# Mutating a nanobody against a DprA winged helix domain

The target is a bacterial DprA winged helix domain-containing protein.

Target sequence: MLREFKIQKSKVKSESQKFANLSKDEMRIVRVLENESLQFDEIVRKLKIDSAKLGTILSFMEVKGLLKNSGGSYSLSN

Starting nanobody, numbered sequentially along the chain: EVQLVESGGGLVQPGGSLRLSCAASDYLDSIHVVGWYRQAPGKGREFVAAITDDGTTNYADSVKGRFTISRDNSKNTVYLQMNSLRAEDTAVYYCAAELYDDYGVFYWGQGTQVTVSS

Structure prediction before any mutation:
Amino acid sequence: MLREFKIQKSKVKSESQKFANLSKDEMRIVRVLENESLQFDEIVRKLKIDSAKLGTILSFMEVKGLLKNSGGSYSLSN
Amino acid sequence: EVQLVESGGGLVQPGGSLRLSCAASDYLDSIHVVGWYRQAPGKGREFVAAITDDGTTNYADSVKGRFTISRDNSKNTVYLQMNSLRAEDTAVYYCAAELYDDYGVFYWGQGTQVTVSS
Repeated sequence: MLREFKIQKSKVKSESQKFANLSKDEMRIVRVLENESLQFDEIVRKLKIDSAKLGTILSFMEVKGLLKNSGGSYSLSN
Repeated sequence: EVQLVESGGGLVQPGGSLRLSCAASDYLDSIHVVGWYRQAPGKGREFVAAITDDGTTNYADSVKGRFTISRDNSKNTVYLQMNSLRAEDTAVYYCAAELYDDYGVFYWGQGTQVTVSS
């Protein structure tokens, strides 16, 4: 279960704080990945989100440590 | 809001190197993530590399071991060092940023052309 936490302008690294201050689209992505891994196109279809926009969001979420991509399949980190 | 200006593109032979710069109008510590994307003619924009404010990096598989992303806070600039360039690296390269207090809003630069050709 994800919790919303407030992130300050300093570096914050706890797992609970990784999911604080998610955007609307990031929260929607986290929710569809809570119990499963999905391919890029499956996420596009489930969220009806522009694919170019989704690509940017997923790659930034990956480097932020929020999700991982293994063979084109996205899942939440830890 | 932040403005991003890319520079450092050009024509280079296969196996060559270039260093791209992404200069930001704001302090880099207010920017959570800076990423590089590229778009070849007739193709969609694809992820290349990203760096967080704490120095965590990620790379597309196609560039791992050849490209290095770094940041210089004293110059408000993020760099992409591109080595061992190949023809398939030819594209317009864009930098993008996400701020801490503005998640989900992406700021994009104008792009810089990289051409890898014999």

All structures and binding outcomes here are computed predictions, not measurements.

## S30G

Does S30G make the nanobody a weaker binder of the target?

Result: No, predicted binding is about unchanged. The binder's Ser30, in CDR1, has no stable contact to lose. The glycine mutant cannot be placed on the target with confidence, however, so this tie carries some doubt. The starting design remains the running best.

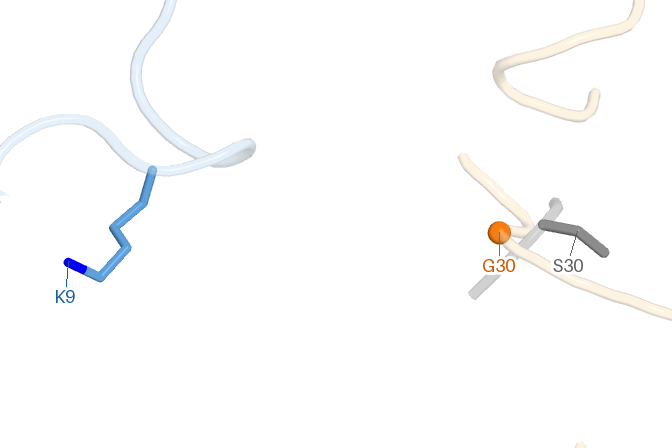
S30G near target Lys9, with the old side chain in gray, the new one in orange and the target's residues in blue. The close-ups each come from a single predicted structure, whose polar contacts are dashed; the discussion ignores those that don't recur across predictions.

## Y103P

Should Y103P go into the affinity-maturation round?

Result: Yes; it is predicted to boost binding. In the binder's CDR3, Tyr103 rests against target Asn21, whereas proline only grazes Asn21, Ser23 and Glu26. Lighter contact does not explain a gain, but proline restricts the backbone and may steady the loop in a useful shape. This mutant becomes the running best.

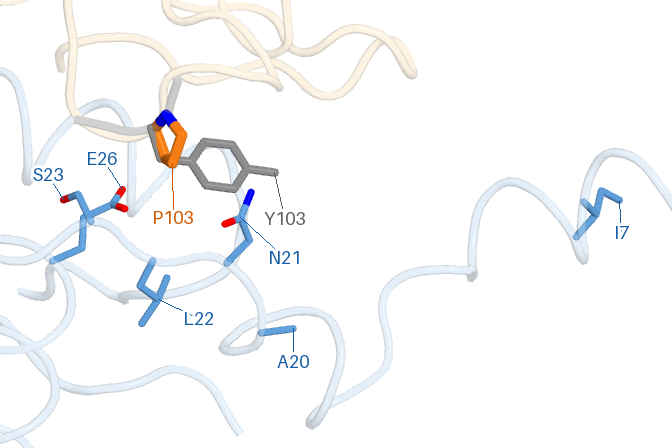
Y103P with target Asn21, Ser23, Glu26 and their neighbors.

## A97P

Does A97P strengthen the binder's hold on the target?

Result: No, predicted binding gets much weaker. The binder's Ala97, at the base of CDR3, only brushes target Phe60, and the mutant has no reliable docked position. Proline lacks a backbone NH to donate a hydrogen bond, so it may disturb the strand that launches the loop. Ala97 stays.

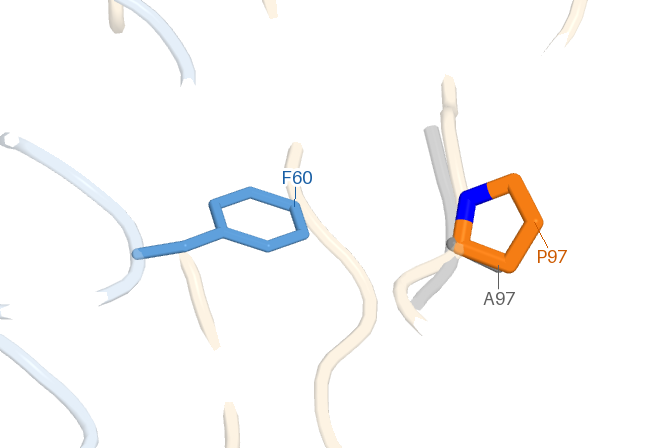
A97P laid onto the earlier design's pose, beside target Phe60.

## N58L

How does N58L rate as a modification to the binder?

Result: Beneficial, according to the prediction. The binder's Asn58, in CDR2, hydrogen-bonds to target Glu62 and leans on Val63. Leucine gives up that bond and packs against both residues. An exposed hydrogen bond competes with water, so covering Val63 and the carbon stem of Glu62 may be worth more. N58L joins Y103P in the running best.

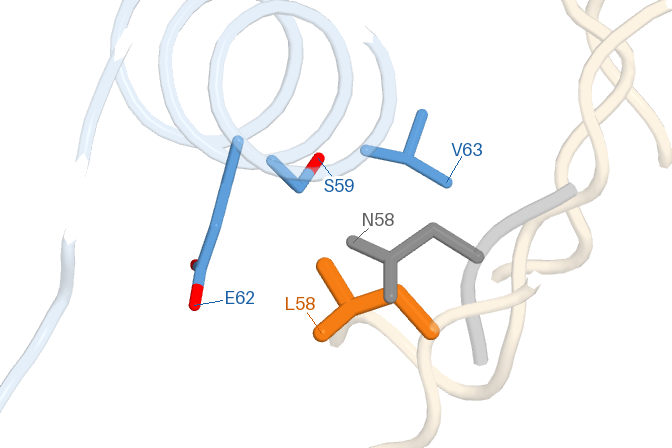
N58L with target Ser59, Glu62 and Val63.

## A50L/D53E/E98V

Would A50L/D53E/E98V hurt how the binder sticks to the target?

Result: Yes, it is predicted to hurt badly, and no trustworthy complex emerges. In the binder's CDR2, Ala50 sits against target Val63, while Asp53 has no lasting contact. Glu98, in CDR3, lies on target Phe60 and forms a salt bridge with Lys64, despite the like charge of Glu26 nearby.

Valine cannot make that bridge, and leucine may crowd Val63, but the mutations arrive together and none can be blamed alone. All are dropped.

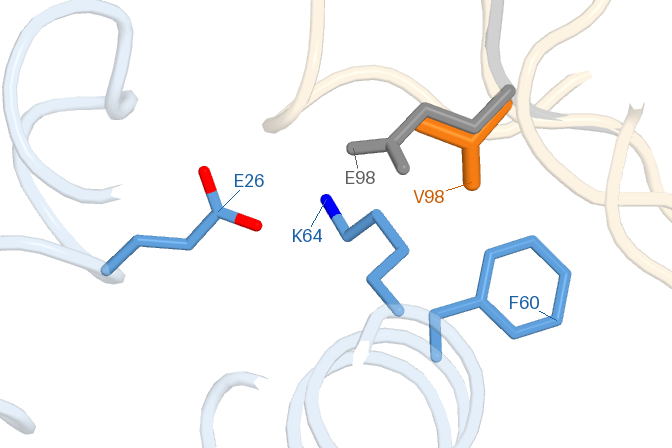
E98V laid onto the earlier design's pose, with target Glu26, Phe60 and Lys64.

## D54N

Does D54N weaken the nanobody's binding?

Result: No, modelled binding stays about level. Neither aspartate nor asparagine at this CDR2 position keeps steady contact with the target, which probably explains why removing the charge matters so little. The running best keeps Asp54.

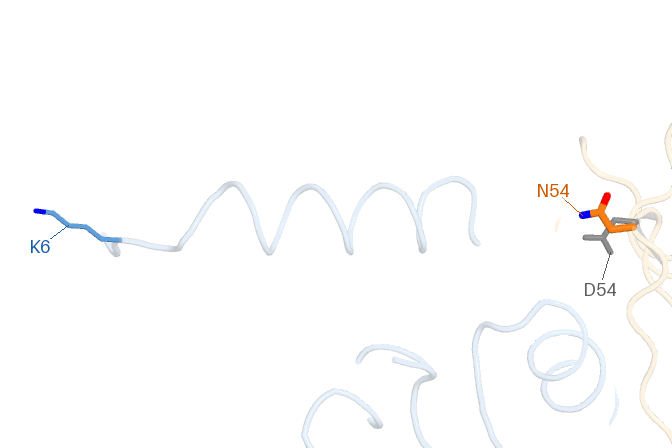
D54N near target Lys6.

## V33T/E98V/F106W

Does V33T/E98V/F106W belong in the affinity-maturation round?

Result: No; it is predicted to undermine binding severely. The binder's Val33, in CDR1, nestles against target Phe60, Val63 and Lys64, and its Phe106, in CDR3, covers target Thr56, Ile57 and Phe60. The mutant's placement is too uncertain to read new contacts from.

Threonine brings a hydroxyl to a greasy patch, tryptophan adds bulk, and valine again removes the salt bridge to Lys64. E98V is common to this mutant and A50L/D53E/E98V, which makes it a suspect without isolating it. The running best stands.

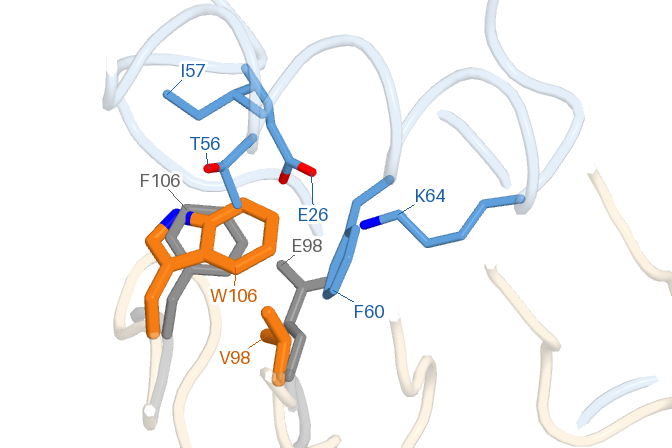
F106W and E98V laid onto the earlier design's pose, with target Glu26, Thr56, Ile57, Phe60 and Lys64.

## F106I

Does F106I tighten the binder's grip?

Result: No, the predicted grip is weaker. Isoleucine still meets target Thr56 and Phe60 but no longer reaches Ile57. Its branched shape may fit this helical surface less well than the flat ring, though the lost contact need not be the cause. The binder keeps Phe106.

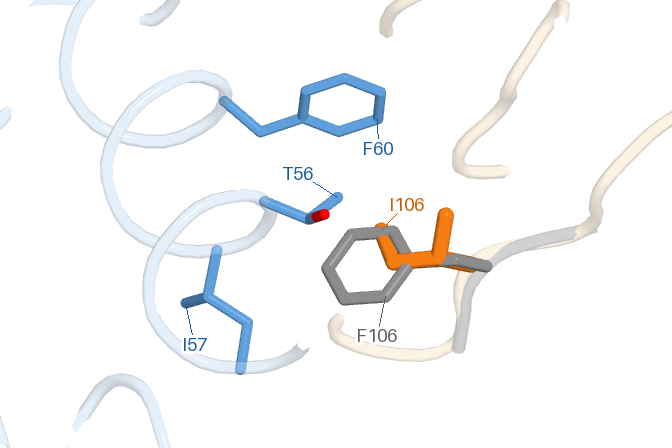
F106I with target Thr56, Ile57 and Phe60.

## H32A/D53S/F106V

How should we rate H32A/D53S/F106V?

Result: Harmful, going by the prediction. The binder's His32, in CDR1, lies against target Lys64, and alanine loses that contact. Val106 keeps target Thr56 and Phe60 but misses Ile57, while binder position 53 has no steady partner before or after. The binder's Pro103 now settles against target Asn21.

Trimming side chains that cover the target plausibly costs more than this new contact returns, but the cost cannot be assigned to one mutation. None is kept.

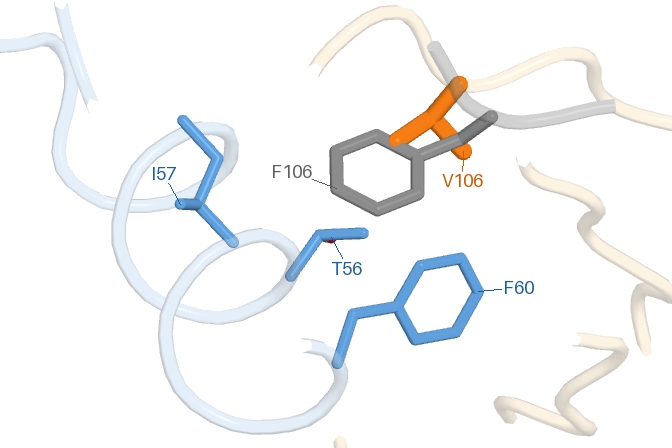
F106V with target Thr56, Ile57 and Phe60.

## V33I/T56R/P103R

Would V33I/T56R/P103R hurt the binder's attachment to the target?

Result: Yes, it is predicted to hurt. The binder's Ile33 meets target Phe60, Val63 and Lys64, just as valine does. The binder's own Thr56, in CDR2, only skims target Val63, whereas arginine there packs against Lys64 and hydrogen-bonds to its backbone. Arg103 rests on target Asn21, which proline merely grazes.

The added contacts do not explain the decline. Losing proline's rigidity or crowding position 33 might, and the running best stays as it is.

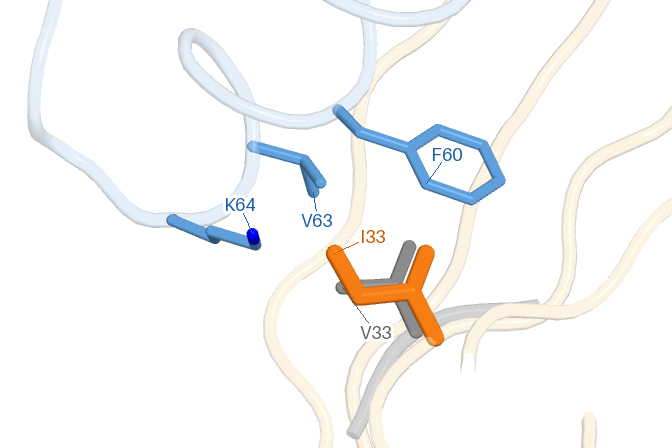
V33I with target Phe60, Val63 and Lys64.

## Y100D

Does Y100D make this a weaker binder?

Result: Yes, weaker in the prediction. The binder's Tyr100, in CDR3, only brushes target Asn21, and aspartate has no stable contact. So small a change in contact explains little. The ring may support the loop, or another negative charge may be unwelcome in an already acidic CDR3. Tyr100 is retained.

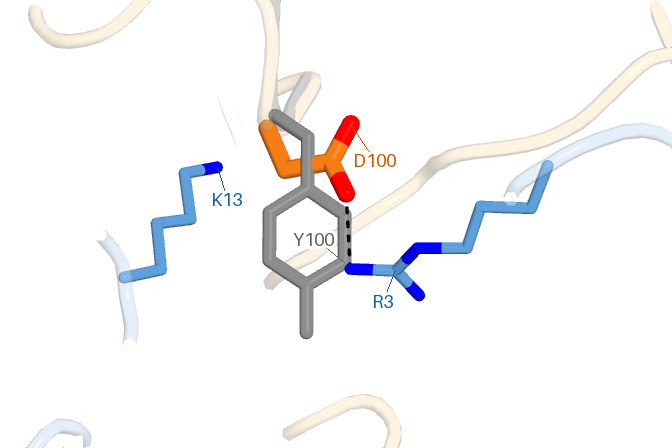
Y100D with the old binder laid onto the new pose, near target Arg3 and Lys13.

## A96G/P103G/G104T

Should A96G/P103G/G104T advance to affinity maturation?

Result: No; it is expected to undermine binding heavily, and the mutant finds no convincing pose. These CDR3 residues touch the target only lightly beforehand: Ala96 at Phe60, Pro103 at Asn21, Ser23 and Glu26, and Gly104 at Ser23 and Glu26.

Loop shape is therefore a likelier cause than lost packing. The new glycines add flexibility, while threonine may forbid backbone angles that Gly104 allows. Their effects cannot be separated, and all are discarded.

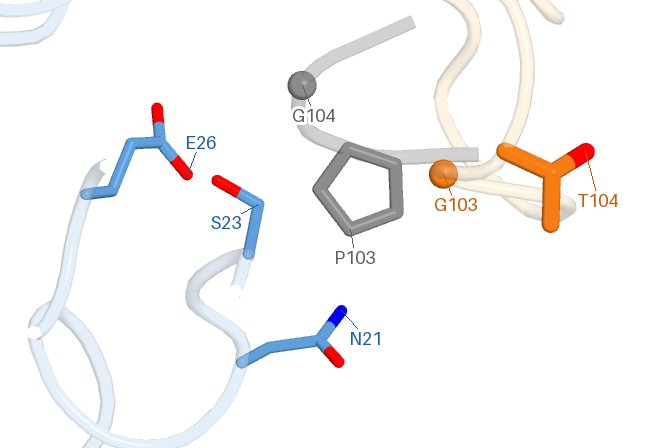
P103G and G104T laid onto the earlier design's pose, with target Asn21, Ser23 and Glu26.

## A50G/D54E/T56R

Does A50G/D54E/T56R strengthen how the binder holds onto the target?

Result: Yes, it strengthens predicted binding. In the binder's CDR2, Arg56 replaces threonine's faint touch with a hydrogen bond to the backbone of target Val63. Gly50 has only slight contact with Val63, where alanine packed against it, and Glu54, like aspartate, has no steady partner. In the binder's framework, Phe47 gains packing on Val63 while Tyr37 loses it on target Thr56.

Removing the alanine methyl may let Val63 settle toward Phe47, and arginine suits the free carbonyls at the end of a helix. Yet T56R also appears in the weaker V33I/T56R/P103R, so the credit belongs to the combination. All three mutations enter the running best.

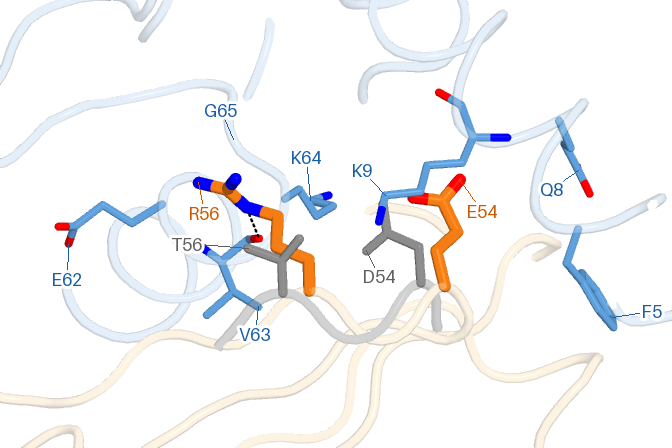
T56R and D54E with target Glu62, Val63, Lys64, Gly65 and other nearby residues.

## F106V

How does F106V rate on its own?

Result: Neutral, most likely, with predicted binding about the same. The binder's Val106 keeps target Thr56 and Phe60 and lets go of Ile57. F106I shows the same pattern yet fares worse, so reaching Ile57 cannot be the whole story. The side chain's shape or the remodelled CDR2 may account for the difference. Phe106 stays in the running best.

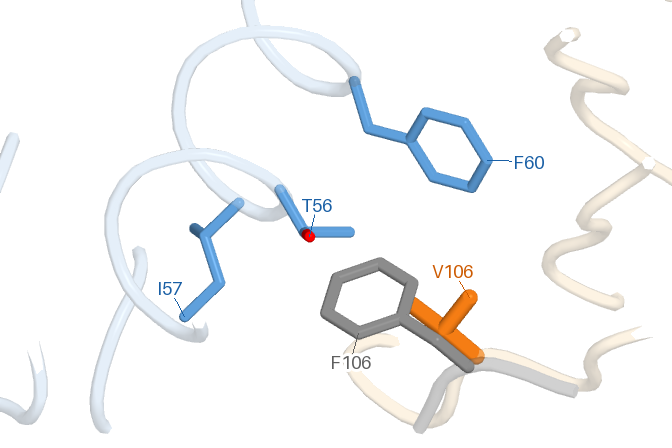
F106V beside target Thr56, Ile57 and Phe60.

## E54S/L58I/A96R

Would E54S/L58I/A96R hurt how the binder sticks?

Result: Yes, the predicted harm is large, with no dependable pose for the mutant. Beforehand, the binder's Glu54 has no stable contact, Leu58 packs against target Glu62 and Val63, and Ala96 just grazes Phe60.

Isoleucine branches closer to the backbone than leucine and may fit differently. Arginine puts a long, charged chain at the base of CDR3, where room is probably scarce. Neither is tested alone, and the mutant is set aside.

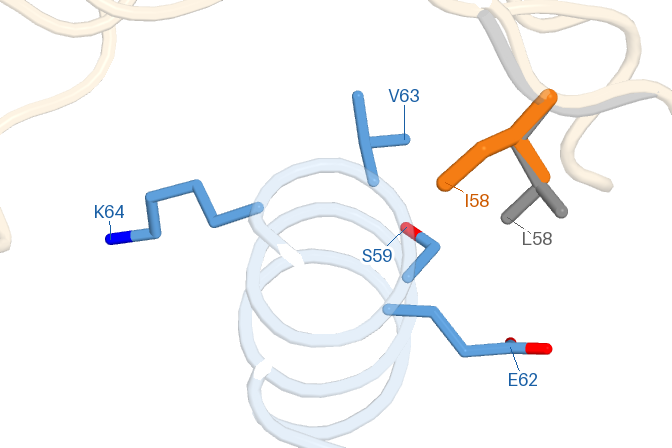
L58I laid onto the earlier design's pose, with target Ser59, Glu62, Val63 and Lys64.

## Y100F

Does Y100F leave the nanobody a weaker binder?

Result: No, computed binding is essentially unchanged. The binder's Tyr100 brushes target Asn21, while phenylalanine rests on target Ser10 instead. Taken with Y100D, this suggests that the ring is useful and its hydroxyl dispensable. The running best keeps tyrosine.

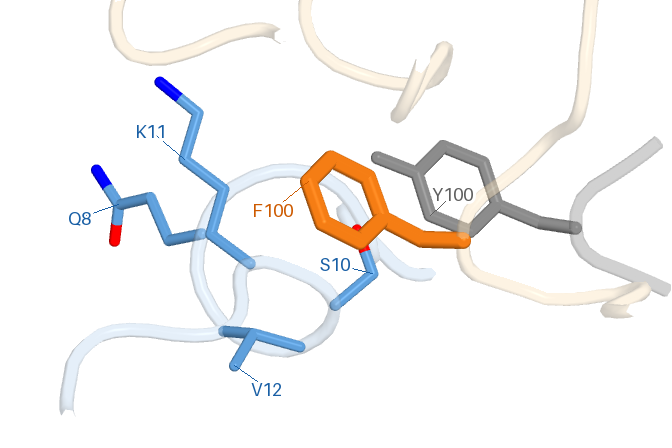
Y100F with target Gln8, Ser10, Lys11 and Val12.

## L99R

Should L99R go into the affinity-maturation round?

Result: Optional; predicted binding seems unaffected. Neither leucine nor arginine at this CDR3 position holds a contact with the target. The binder's neighboring Tyr100 gains a backbone hydrogen bond with target Asn21, without a clear benefit. L99R is not carried forward.

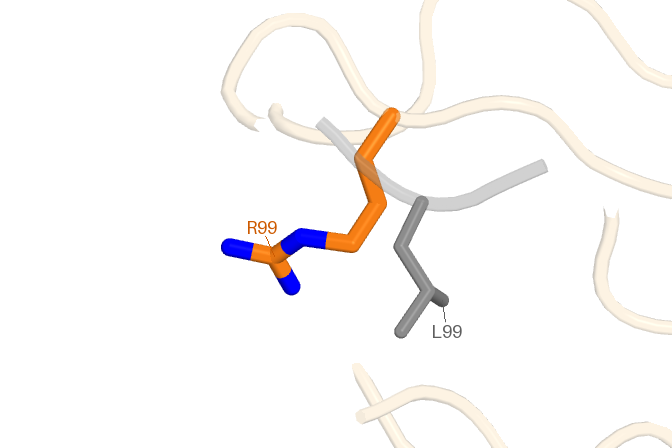
L99R, with no target residue close enough to be drawn.

## S30R

Does S30R strengthen the binder's hold?

Result: No, predicted binding stays roughly where it was. Arginine, like serine, finds no lasting partner on the target. Together with S30G, this suggests that binder position 30 lies outside the working interface, and Ser30 stays.

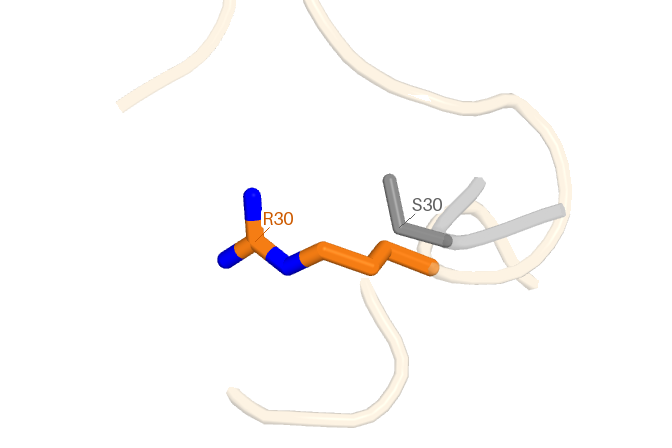
S30R, with no target residue near enough to be shown.

## What the predictions favor for this target

The best design overall carries A50G/D54E/T56R/N58L/Y103P. It is predicted to bind far better than the starting nanobody, although its modelled interface is only moderately confident.

Final sequence: EVQLVESGGGLVQPGGSLRLSCAASDYLDSIHVVGWYRQAPGKGREFVAGITDEGRTLYADSVKGRFTISRDNSKNTVYLQMNSLRAEDTAVYYCAAELYDDPGVFYWGQGTQVTVSS

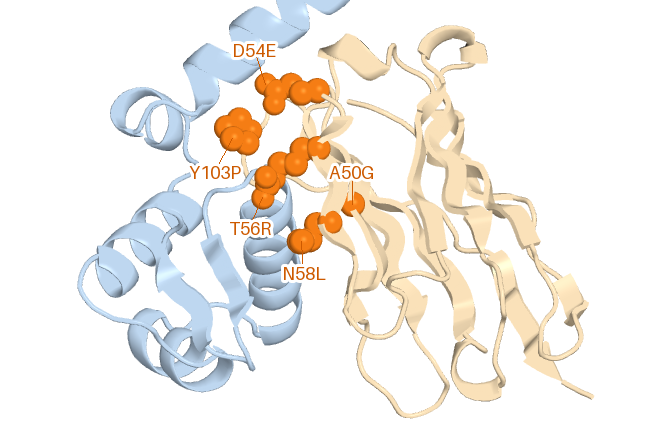
The whole final complex, with the target in pale blue, the binder in pale orange and side chains that differ from the start as orange spheres.

The predictions favor hydrophobic cover over the target's helical stretch from Thr56 to Lys64, especially Phe60 and Val63. The binder's Val33 meets both. Its Tyr37 and Phe106 lie against Phe60, while Phe47, Thr52 and Leu58 surround Val63, and Trp108 covers target Thr56. Leucine is preferred to asparagine at binder position 58. Position 106 does well with phenylalanine and tolerates valine in the final design.

Polar contacts frame this patch. The binder's Tyr37 hydrogen-bonds to target Ser59, and its Glu98 pairs with Lys64, which His32 also flanks. The binder's Arg56 reaches the backbone of Val63, an arrangement favored in combination with Gly50 and Glu54. In CDR3, the predictions prefer proline at 103 and an aromatic ring at 100, while the changes tried alone at 30, 54 and 99 make little difference.

The predictions argue against proline at binder position 97, aspartate at 100 and isoleucine at 106. On the less direct evidence of combined mutations, they also discourage removing Glu98, replacing Pro103 or changing Ala96 at the base of CDR3.